Mutations in an antibody Fv modeled against RsfS

The target was the bacterial ribosomal silencing factor RsfS: MSPKRSPKWSAQEKALLMARAALQKKPRDPVLLEVGESCSFADFFLILSGTSTRQTQALAGHLEETLRKQGIRPRGIEGMETGHWILMDYDEVIVHIFYESVREFYDLEGLWIEARHLPLFSDDSLPEVS

The starting Fv, with VH and VL each numbered sequentially, was: VH: EVKLVESGGGLVQPGGSLKLSCAASGITGLIFLLSWVRQTPEKRLEWVAYIFQLLNYIYYPDTVKGRFTISRDNAKNSLYLQMSSLRSEDTAMYYCARIVLNGDPDEDTDVWGAGTTVTVSS VL: DIQMTQSPSSLSASLGGKVTITCKASQDIYEFLAWYQHKPGKGPRLLIQYSSILQPDIPSRFTGSGSGRDYSFSISNLEPEDIAIYYCLQRGRSGTFGGGTQLEIK

Folding the sequences together gives this model.
């Protein structure tokens, strides 16, 4: 049993906290993928859609603000100005926010057909780290 | 700043092999293709191969699949194209390129090298 | 693969004039289309991405438009430096270039 000085969140706990924050704005078709060893720079992809580029930008802004209040800051954000494909790099977790048609065009989920999907709707709260 | 410099081109006979190198410094971001593109004598541009690291995805068109291998060595800041079973139709100017797929106009831009020539001839 | 049909293959026009180049995709590419200028001895130069978004330091006389499968690129007030080969690129996973358009100025 480790003392109470363990890291604040595991990668999975962080991903689920981030997903819950994103869901507050009711994004389209949210998916959380465990990409593990097949992706050398991240453990999880959180994939979200908006119905317009303004909506994708608003969702990114909401997520950034909400996570900042939790002490979670991105290493970088790409694609914010155009809003077609916004990437928010949170180290272990990469957030992809797509305009809907762009998501269909690139089909990220098709590239990781065997990646584990984590359920998002059956967990009403994030685990507490003790 | 991103800089791409190709080397390794030359004259080679059909059936031969050649390895192209690209010194690729200053690469940042995730939504980009690190790639080889060739211009044929007929002035057509064709993808030869690319790495989309974000998606753990490597692409080859059918014309080179099985004969060419793209690889990246991040420690050496290098991109490679190993070509084998070369054919006369592989004769082209080969460019190394970083192609940004979702880039903002004021922050991101595509970067291309000046090219290296491969000639496949008897 | 997505097919890109670029027209015309060559153009000849006068200084100060205007030219238009088109690219048609075999399927919807959702405005993921770029336009490049290519001159001998150099790598291609990105002019426009997302169908219509002009890149930094590119003159406003270069314009792009289109949606769905049908895209256009125009150069107005032609200058001698505009002599080049122009290409479209659909920027999907497989990427496909148009066949190119050689621009001459007479």
């Amino acid at each position: 049993m480790s003392p109470k000085r363990s890291p604040k969140w595991s990668a999975q706990e962080k991903a689920l906290l981030m997903a819950r924050a994103a869901l507050q704005k009711k994004p389209r078709d949210p998916v959380l993928l465990e990409v593990g060893e097949s992706c050398s720079f991240a453990d999880f992809f959180l994939i979200l859609s908006g119905t317009s580029t303004r909506q994708t930008q608003a969702l990114a802004g909401h997520l950034e603000e909400t996570l900042r209040k939790q002490g979670i800051r991105p290493r970088g954000i790409e694609g914010m100005e155009t809003g077609h494909w916004i990437l928010m790099d949170y180290d272990e977790v990469i957030v992809h926010i797509f305009y809907e048609s762009v998501r269909e065009f690139y089909d990220l989920e098709g590239l990781w057909i065997e990646a584990r999907h984590l359920p998002l709707f059956s967990d009403d709260s994030l685990p507490e780290v003790s | 700043e991103v800089k791409l410099v190709e080397s390794g081109g030359g004259l080679v006979q059909p059936g031969g092999s050649l390895k192209l190198s690209c010194a690729a410094s200053g690469i940042t971001g995730l939504i980009f293709l690190l790639s080889w593109v060739r211009q044929t004598p007929e002035k057509r541009l064709e993808w030869v191969a690319y790495i989309f690291q974000l998606l753990n995805y490597i692409y080859y068109p059918d014309t080179v699949k099985g004969r060419f291998t793209i690889s990246r060595d991040n420690a050496k800041n290098s991109l490679y194209l190993q070509m084998s079973s070369l054919r006369s139709e592989d004769t082209a100017m080969y460019y190394c390129a970083r192609i940004v797929l979702n880039g903002d106009p004021d922050e991101d831009t595509d970067v291309w090298g000046a090219g290296t020539t491969v000639t496949v001839s008897s | 693969d997505i097919q890109m049909t670029q027209s015309p293959s060559s153009l000849s026009a006068s200084l100060g004039g205007k030219v238009t180049i088109t690219c048609k995709a075999s399927q919807d590419i959702y405005e993921f289309l770029a336009w490049y200028q290519h001159k001998p001895g150099k790598g291609p130069r990105l002019l426009i991405q997302y169908s219509s978004i002009l890149q930094p330091d590119i003159p406003s006389r270069f314009t792009g438009s289109g949606s769905g499968r049908d895209y256009s690129f125009s150069i107005s007030n032609l200058e001698p430096e505009d002599i080049a080969i122009y290409y479209c690129l659909q920027r999907g996973r497989s990427g496909t270039f148009g066949g190119g358009t050689q621009l001459e100025i007479k």

All structures and effects on binding described here were computed, and none has been tested experimentally.

Step 1. VL Asp28Glu lengthened an acidic CDR-L1 residue that only grazed target Phe105. Predicted binding was unchanged, and the starting design remained the current lead. Glutamate made the same marginal contact, so this position probably lay too far out for an extra methylene to matter.

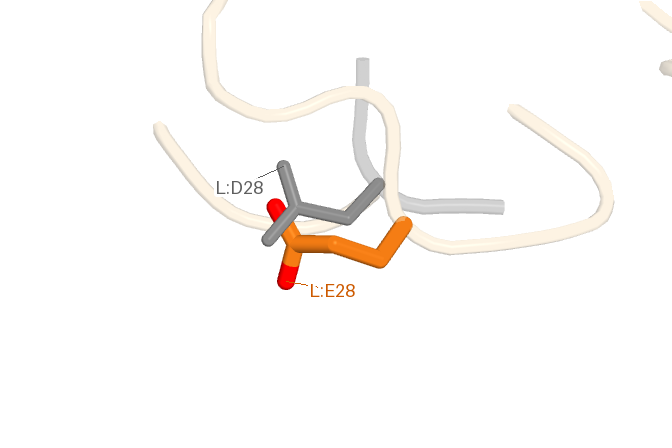
VL Asp28Glu, with the old side chain gray and the new one orange; target residues, blue in other close-ups, are too distant to appear. These views use one predicted model apiece and draw its polar contacts as dashes; only those that persist from model to model count as bonds in the text.

Step 2. VH Ile31Thr replaced a CDR-H1 residue that packed against target Trp85 and Leu87 and hydrogen-bonded through its backbone to target Glu78. Predicted binding improved, and this became the current lead. Threonine kept those contacts and added a side-chain hydrogen bond to Glu78. Branched like isoleucine but carrying a hydroxyl, it probably suited a spot where hydrophobic surface met a carboxylate.

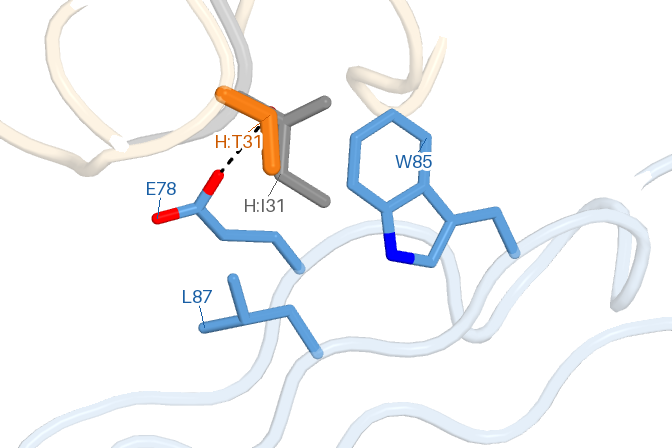
VH Ile31Thr with target Glu78, Trp85 and Leu87.

Step 3. VH Leu54Asn + Leu55Thr altered two CDR-H2 leucines. The first lay against target Phe41, Trp85, Leu87 and His96, the second against target Leu108, Leu111 and Trp112. The result was a large predicted loss, and the pair was discarded. Both shorter, polar replacements only brushed the target. Lost hydrophobic packing was the likely cause, although this step could not apportion it between them.

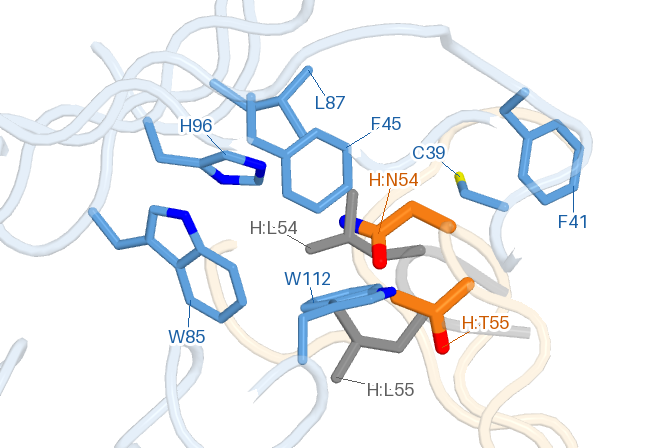
VH Leu54Asn + Leu55Thr with nearby target residues, including Phe41, Trp85, Leu87 and Trp112.

Step 4. VH Asn102Phe exchanged a CDR-H3 residue that rested on target Trp85 and hydrogen-bonded to its backbone. The variant scored about level with the current lead and was not kept. The ring packed on target Trp85 and Leu87, but the Trp85 hydrogen bond disappeared, as did those from VH Leu30 and Thr31 to target Glu78. New packing may have offset the lost polar contacts.

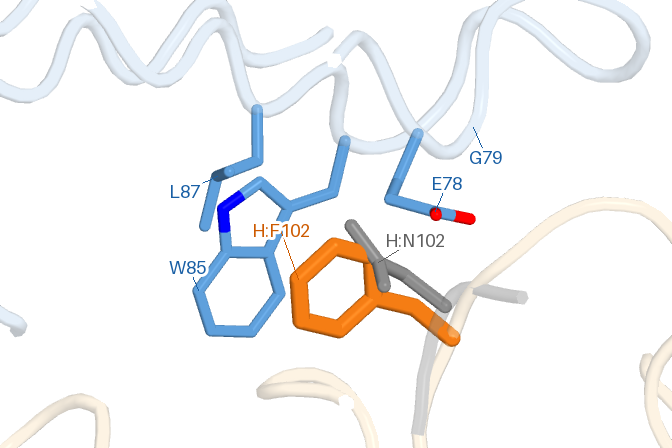
VH Asn102Phe with target Glu78, Gly79, Trp85 and Leu87.

Step 5. VH Gly29Ala + VL Ile53Pro changed residues that lightly touched target Glu78 and Thr82, respectively. The pair was expected to reduce affinity and was dropped. Alanine remained peripheral, and proline made no stable contact. VH Leu30 lost target Phe41, while VH Asp104 lost target Gly79 and Met80. Both mutations restricted the backbone, so either might have shifted a loop.

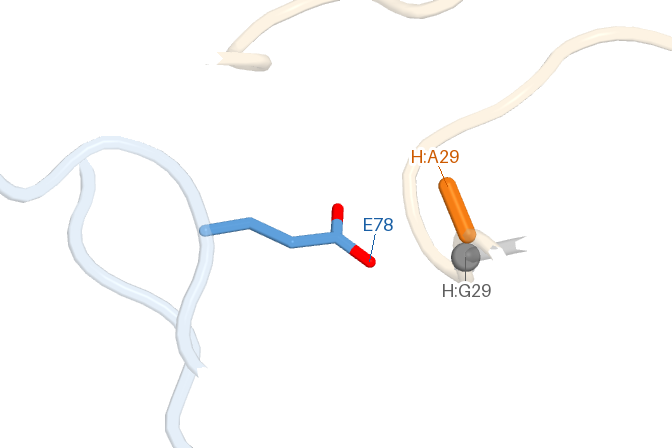
VH Gly29Ala with target Glu78.

Step 6. VL Gly92Phe added a ring to a CDR-L3 position that skimmed target Phe105 and Tyr106. Predicted binding was reduced, so glycine stayed. The new ring packed on target Phe105, but VL Ile2, Ile29 and Phe32 all lost their packing there. It apparently displaced neighbors that already covered this surface.

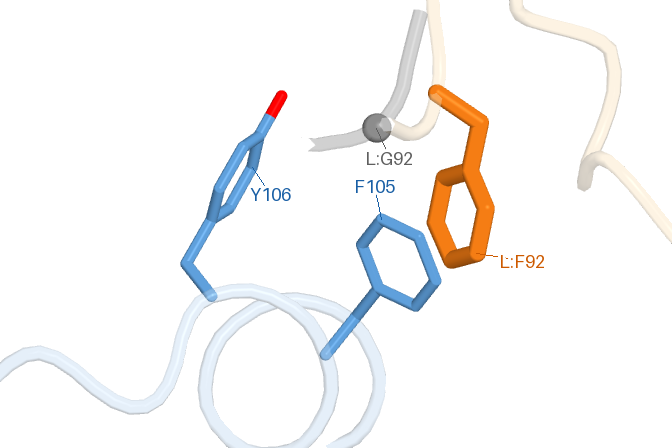
VL Gly92Phe with target Phe105 and Tyr106.

Step 7. VH Asp106Ser + VL Phe32Val replaced an aspartate close to target Glu81 and a ring lying against target His84, Val102, Phe105 and Tyr106. The variant was expected to be a stronger binder and became the current lead. Serine hydrogen-bonded to Glu81 through both backbone and side chain, while valine still packed on Phe105 and Tyr106. Trading charge repulsion for hydrogen bonds was a plausible benefit, but neither mutation was tried alone.

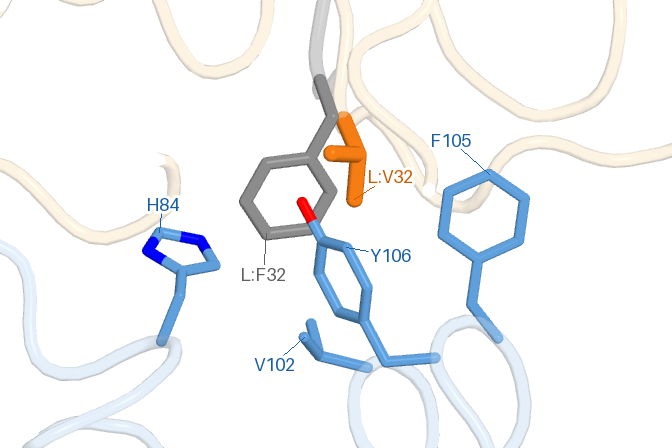
VL Phe32Val with target His84, Val102, Phe105 and Tyr106.

Step 8. VH Leu30Phe enlarged a residue that packed on target Leu87 and Asp89 and made a backbone hydrogen bond to target Glu78. There was no clear predicted change, and leucine was retained. Phenylalanine preserved these contacts and added packing on target Phe41 and Glu78. The site seemed to accommodate either hydrophobic side chain without rewarding extra size.

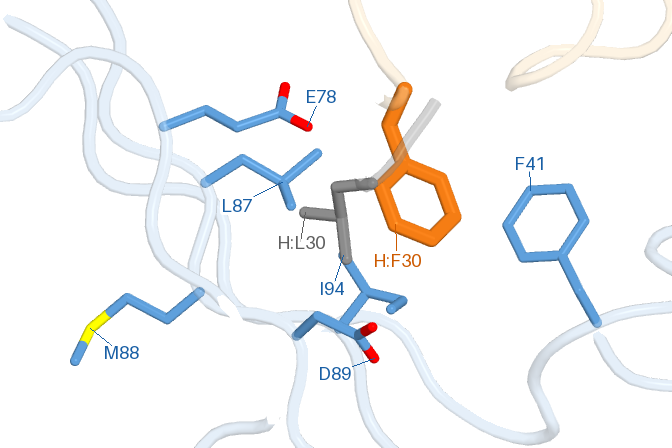
VH Leu30Phe with nearby target residues, including Phe41, Glu78, Leu87 and Asp89.

Step 9. VH Asp104Gly removed a side chain that hydrogen-bonded to the target backbone from Gly79 through Thr82 but sat near the like charge of target Glu81. Predicted binding was essentially unchanged, and the current lead stood. Glycine made only faint contact with Glu81 and Thr82. Relief from repulsion, along with new packing by VH Phe52, Tyr57 and Asn102, may have balanced the missing bonds.

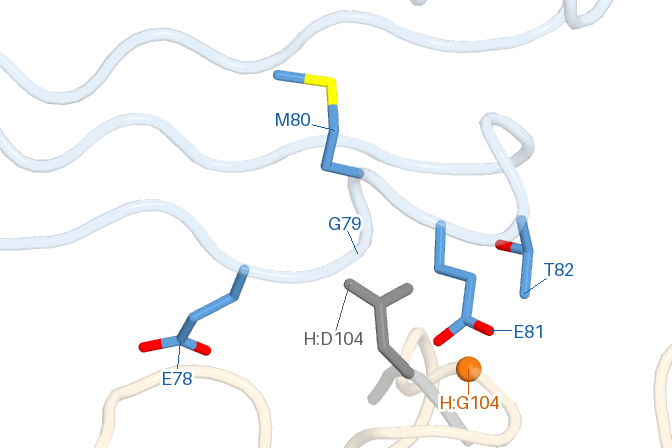
VH Asp104Gly with target residues Glu78 through Thr82.

Step 10. VH Leu55Ser shortened the leucine lying against target Leu108, Leu111 and Trp112. This brought a predicted gain and was carried forward. Serine packed only on Trp112, but VH Phe52 now reached Leu108 and Leu111, and VH Leu54 reached Leu108. The smaller residue probably let its neighbors settle onto this helix. That suggested the loss in step 3 owed more to position 54, although threonine and serine need not behave alike.

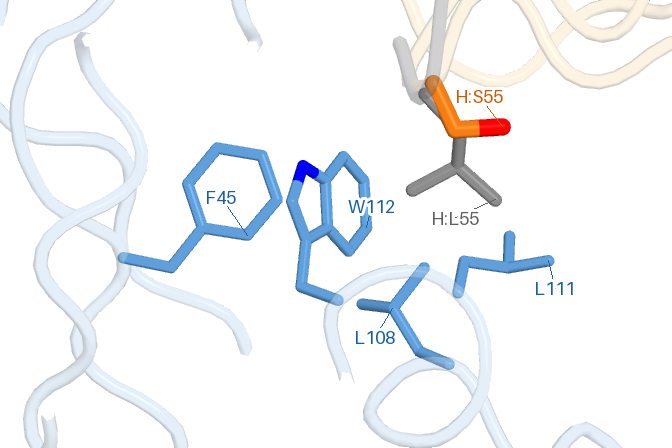
VH Leu55Ser with target Phe45, Leu108, Leu111 and Trp112.

Step 11. VH Asn102Met revisited the asparagine that packed on target Trp85 and bonded to its backbone. It scored far below the current lead in predicted binding and was set aside. Methionine contacted target Glu78, Gly79, Trp85 and Leu87 but lacked the hydrogen bond, and VH Thr31, VH Phe52 and VL Val32 each lost a packing partner. Phenylalanine had given up the same bond without a net penalty in an earlier lead, so disturbed packing may have contributed.

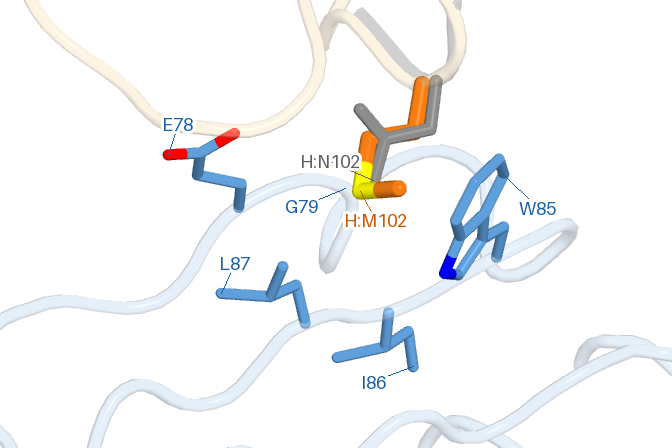
VH Asn102Met with nearby target residues, including Glu78, Gly79, Trp85 and Leu87.

Step 12. VH Pro105Leu replaced a CDR-H3 proline resting on target Glu81 and Thr82. Affinity was expected to stay about the same, and proline was kept. Leucine held both contacts and added a backbone hydrogen bond to Glu81, while VH Gly103 gained one to Thr82. Losing proline's rigidity, or the contact between VH Leu54 and target Leu87, may have canceled these additions.

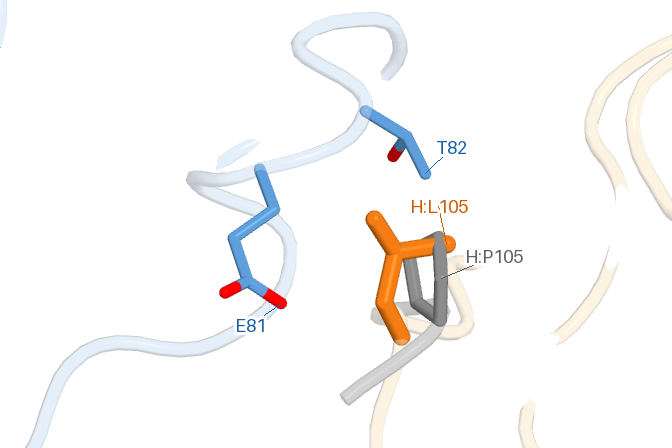
VH Pro105Leu with target Glu81 and Thr82.

Step 13. VH Leu54Gln placed an amide where leucine nestled among target Phe41, Phe45, Trp85, Leu87, His96 and Leu108. The variant was expected to be a weaker binder and was not adopted. Glutamine packed only on Phe41. Together with step 3, this suggested that the largely hydrophobic pocket needed a nonpolar occupant.

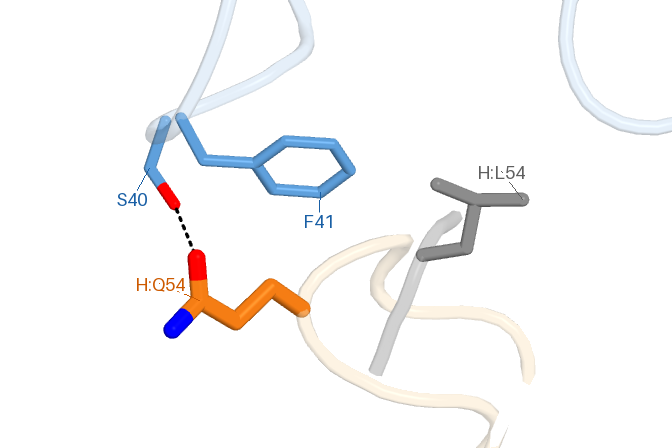
VH Leu54Gln with target Ser40 and Phe41, the old binder overlaid on the new pose.

Step 14. VH Leu101Asp put a charge at a CDR-H3 position that packed on target Trp85. Predicted binding fell sharply, and leucine stayed. The variant could not be placed reliably on the target, so its contacts were unknown. The cost of burying a carboxylate against the tryptophan ring was one possible explanation.

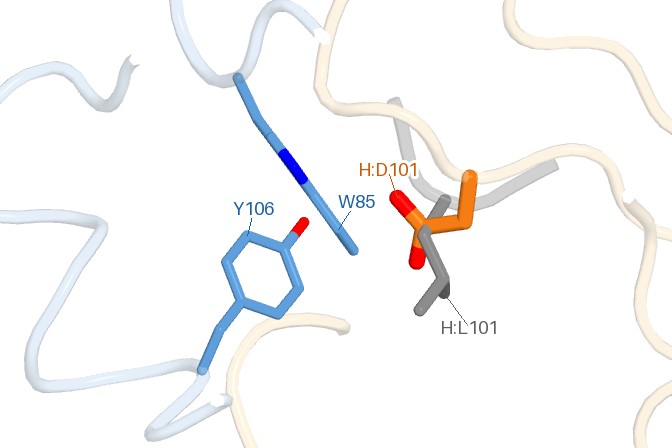
VH Leu101Asp overlaid on the earlier design's pose, with target Trp85 and Tyr106.

Step 15. VH Tyr57Glu replaced a CDR-H2 ring that leaned on target Leu111. The mutation was expected to enhance affinity and joined the current lead. Glutamate still packed on Leu111, while VH Leu54 gained target Trp112 and lost target Leu87. No salt bridge appeared, and the contacts did not clearly explain the gain.

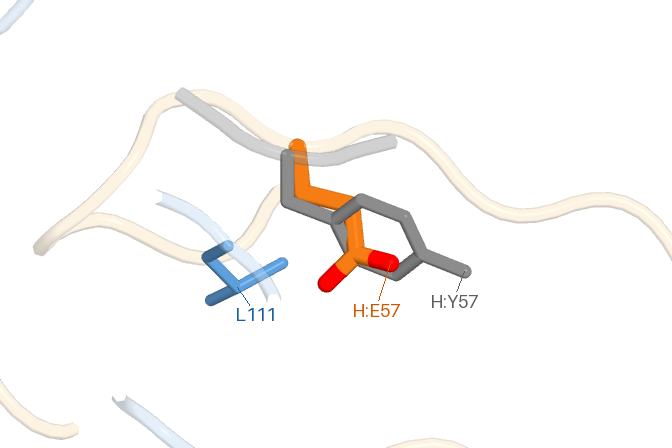
VH Tyr57Glu with target Leu111.

The best design combined VH Ile31Thr + Leu55Ser + Tyr57Glu + Asp106Ser with VL Phe32Val. Its interface was modeled with confidence, and its predicted binding was far above that of the starting Fv.

Its sequence was: VH: EVKLVESGGGLVQPGGSLKLSCAASGITGLTFLLSWVRQTPEKRLEWVAYIFQLSNEIYYPDTVKGRFTISRDNAKNSLYLQMSSLRSEDTAMYYCARIVLNGDPSEDTDVWGAGTTVTVSS VL: DIQMTQSPSSLSASLGGKVTITCKASQDIYEVLAWYQHKPGKGPRLLIQYSSILQPDIPSRFTGSGSGRDYSFSISNLEPEDIAIYYCLQRGRSGTFGGGTQLEIK

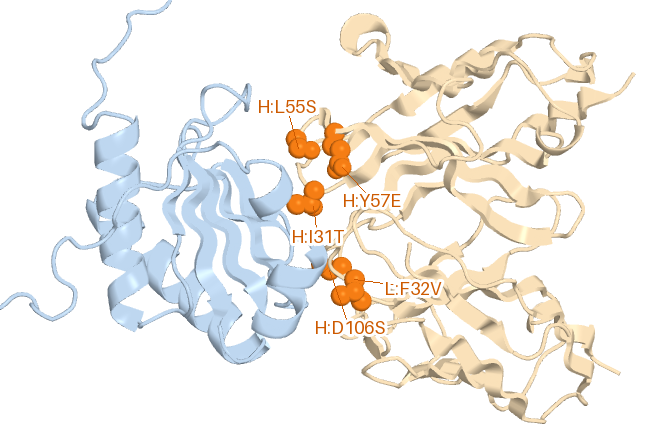
The final complex, with the target pale blue, the binder pale orange and side chains that differ from the start shown as orange spheres.

The predictions favored hydrophobic anchors: leucine at VH 54, against target Phe41, Phe45, His96 and Leu108, and leucine at VH 101, against target Trp85. Small serine was preferred at VH 55, apparently making room for VH Phe52 and Leu54, and glutamate outscored tyrosine at VH 57. Target Phe105 was covered by VL Ile2, Ile29, Tyr30 and Val32, with glycine preferred to a bulky ring at VL 92.

Along the target's acidic edge, the models favored neutral hydrogen-bond donors: threonine at VH 31 for Glu78 and, as part of a double mutation, serine at VH 106 for Glu81. Asparagine at VH 102 bonded to the backbone of target Trp85, and neither replacement surpassed it. VH 30, 104 and 105 and VL 28 tolerated the alternatives tried. The predictions argued against amides at VH 54, aspartate at VH 101, methionine at VH 102, the VH Gly29Ala + VL Ile53Pro pair, and added bulk that displaced existing contacts.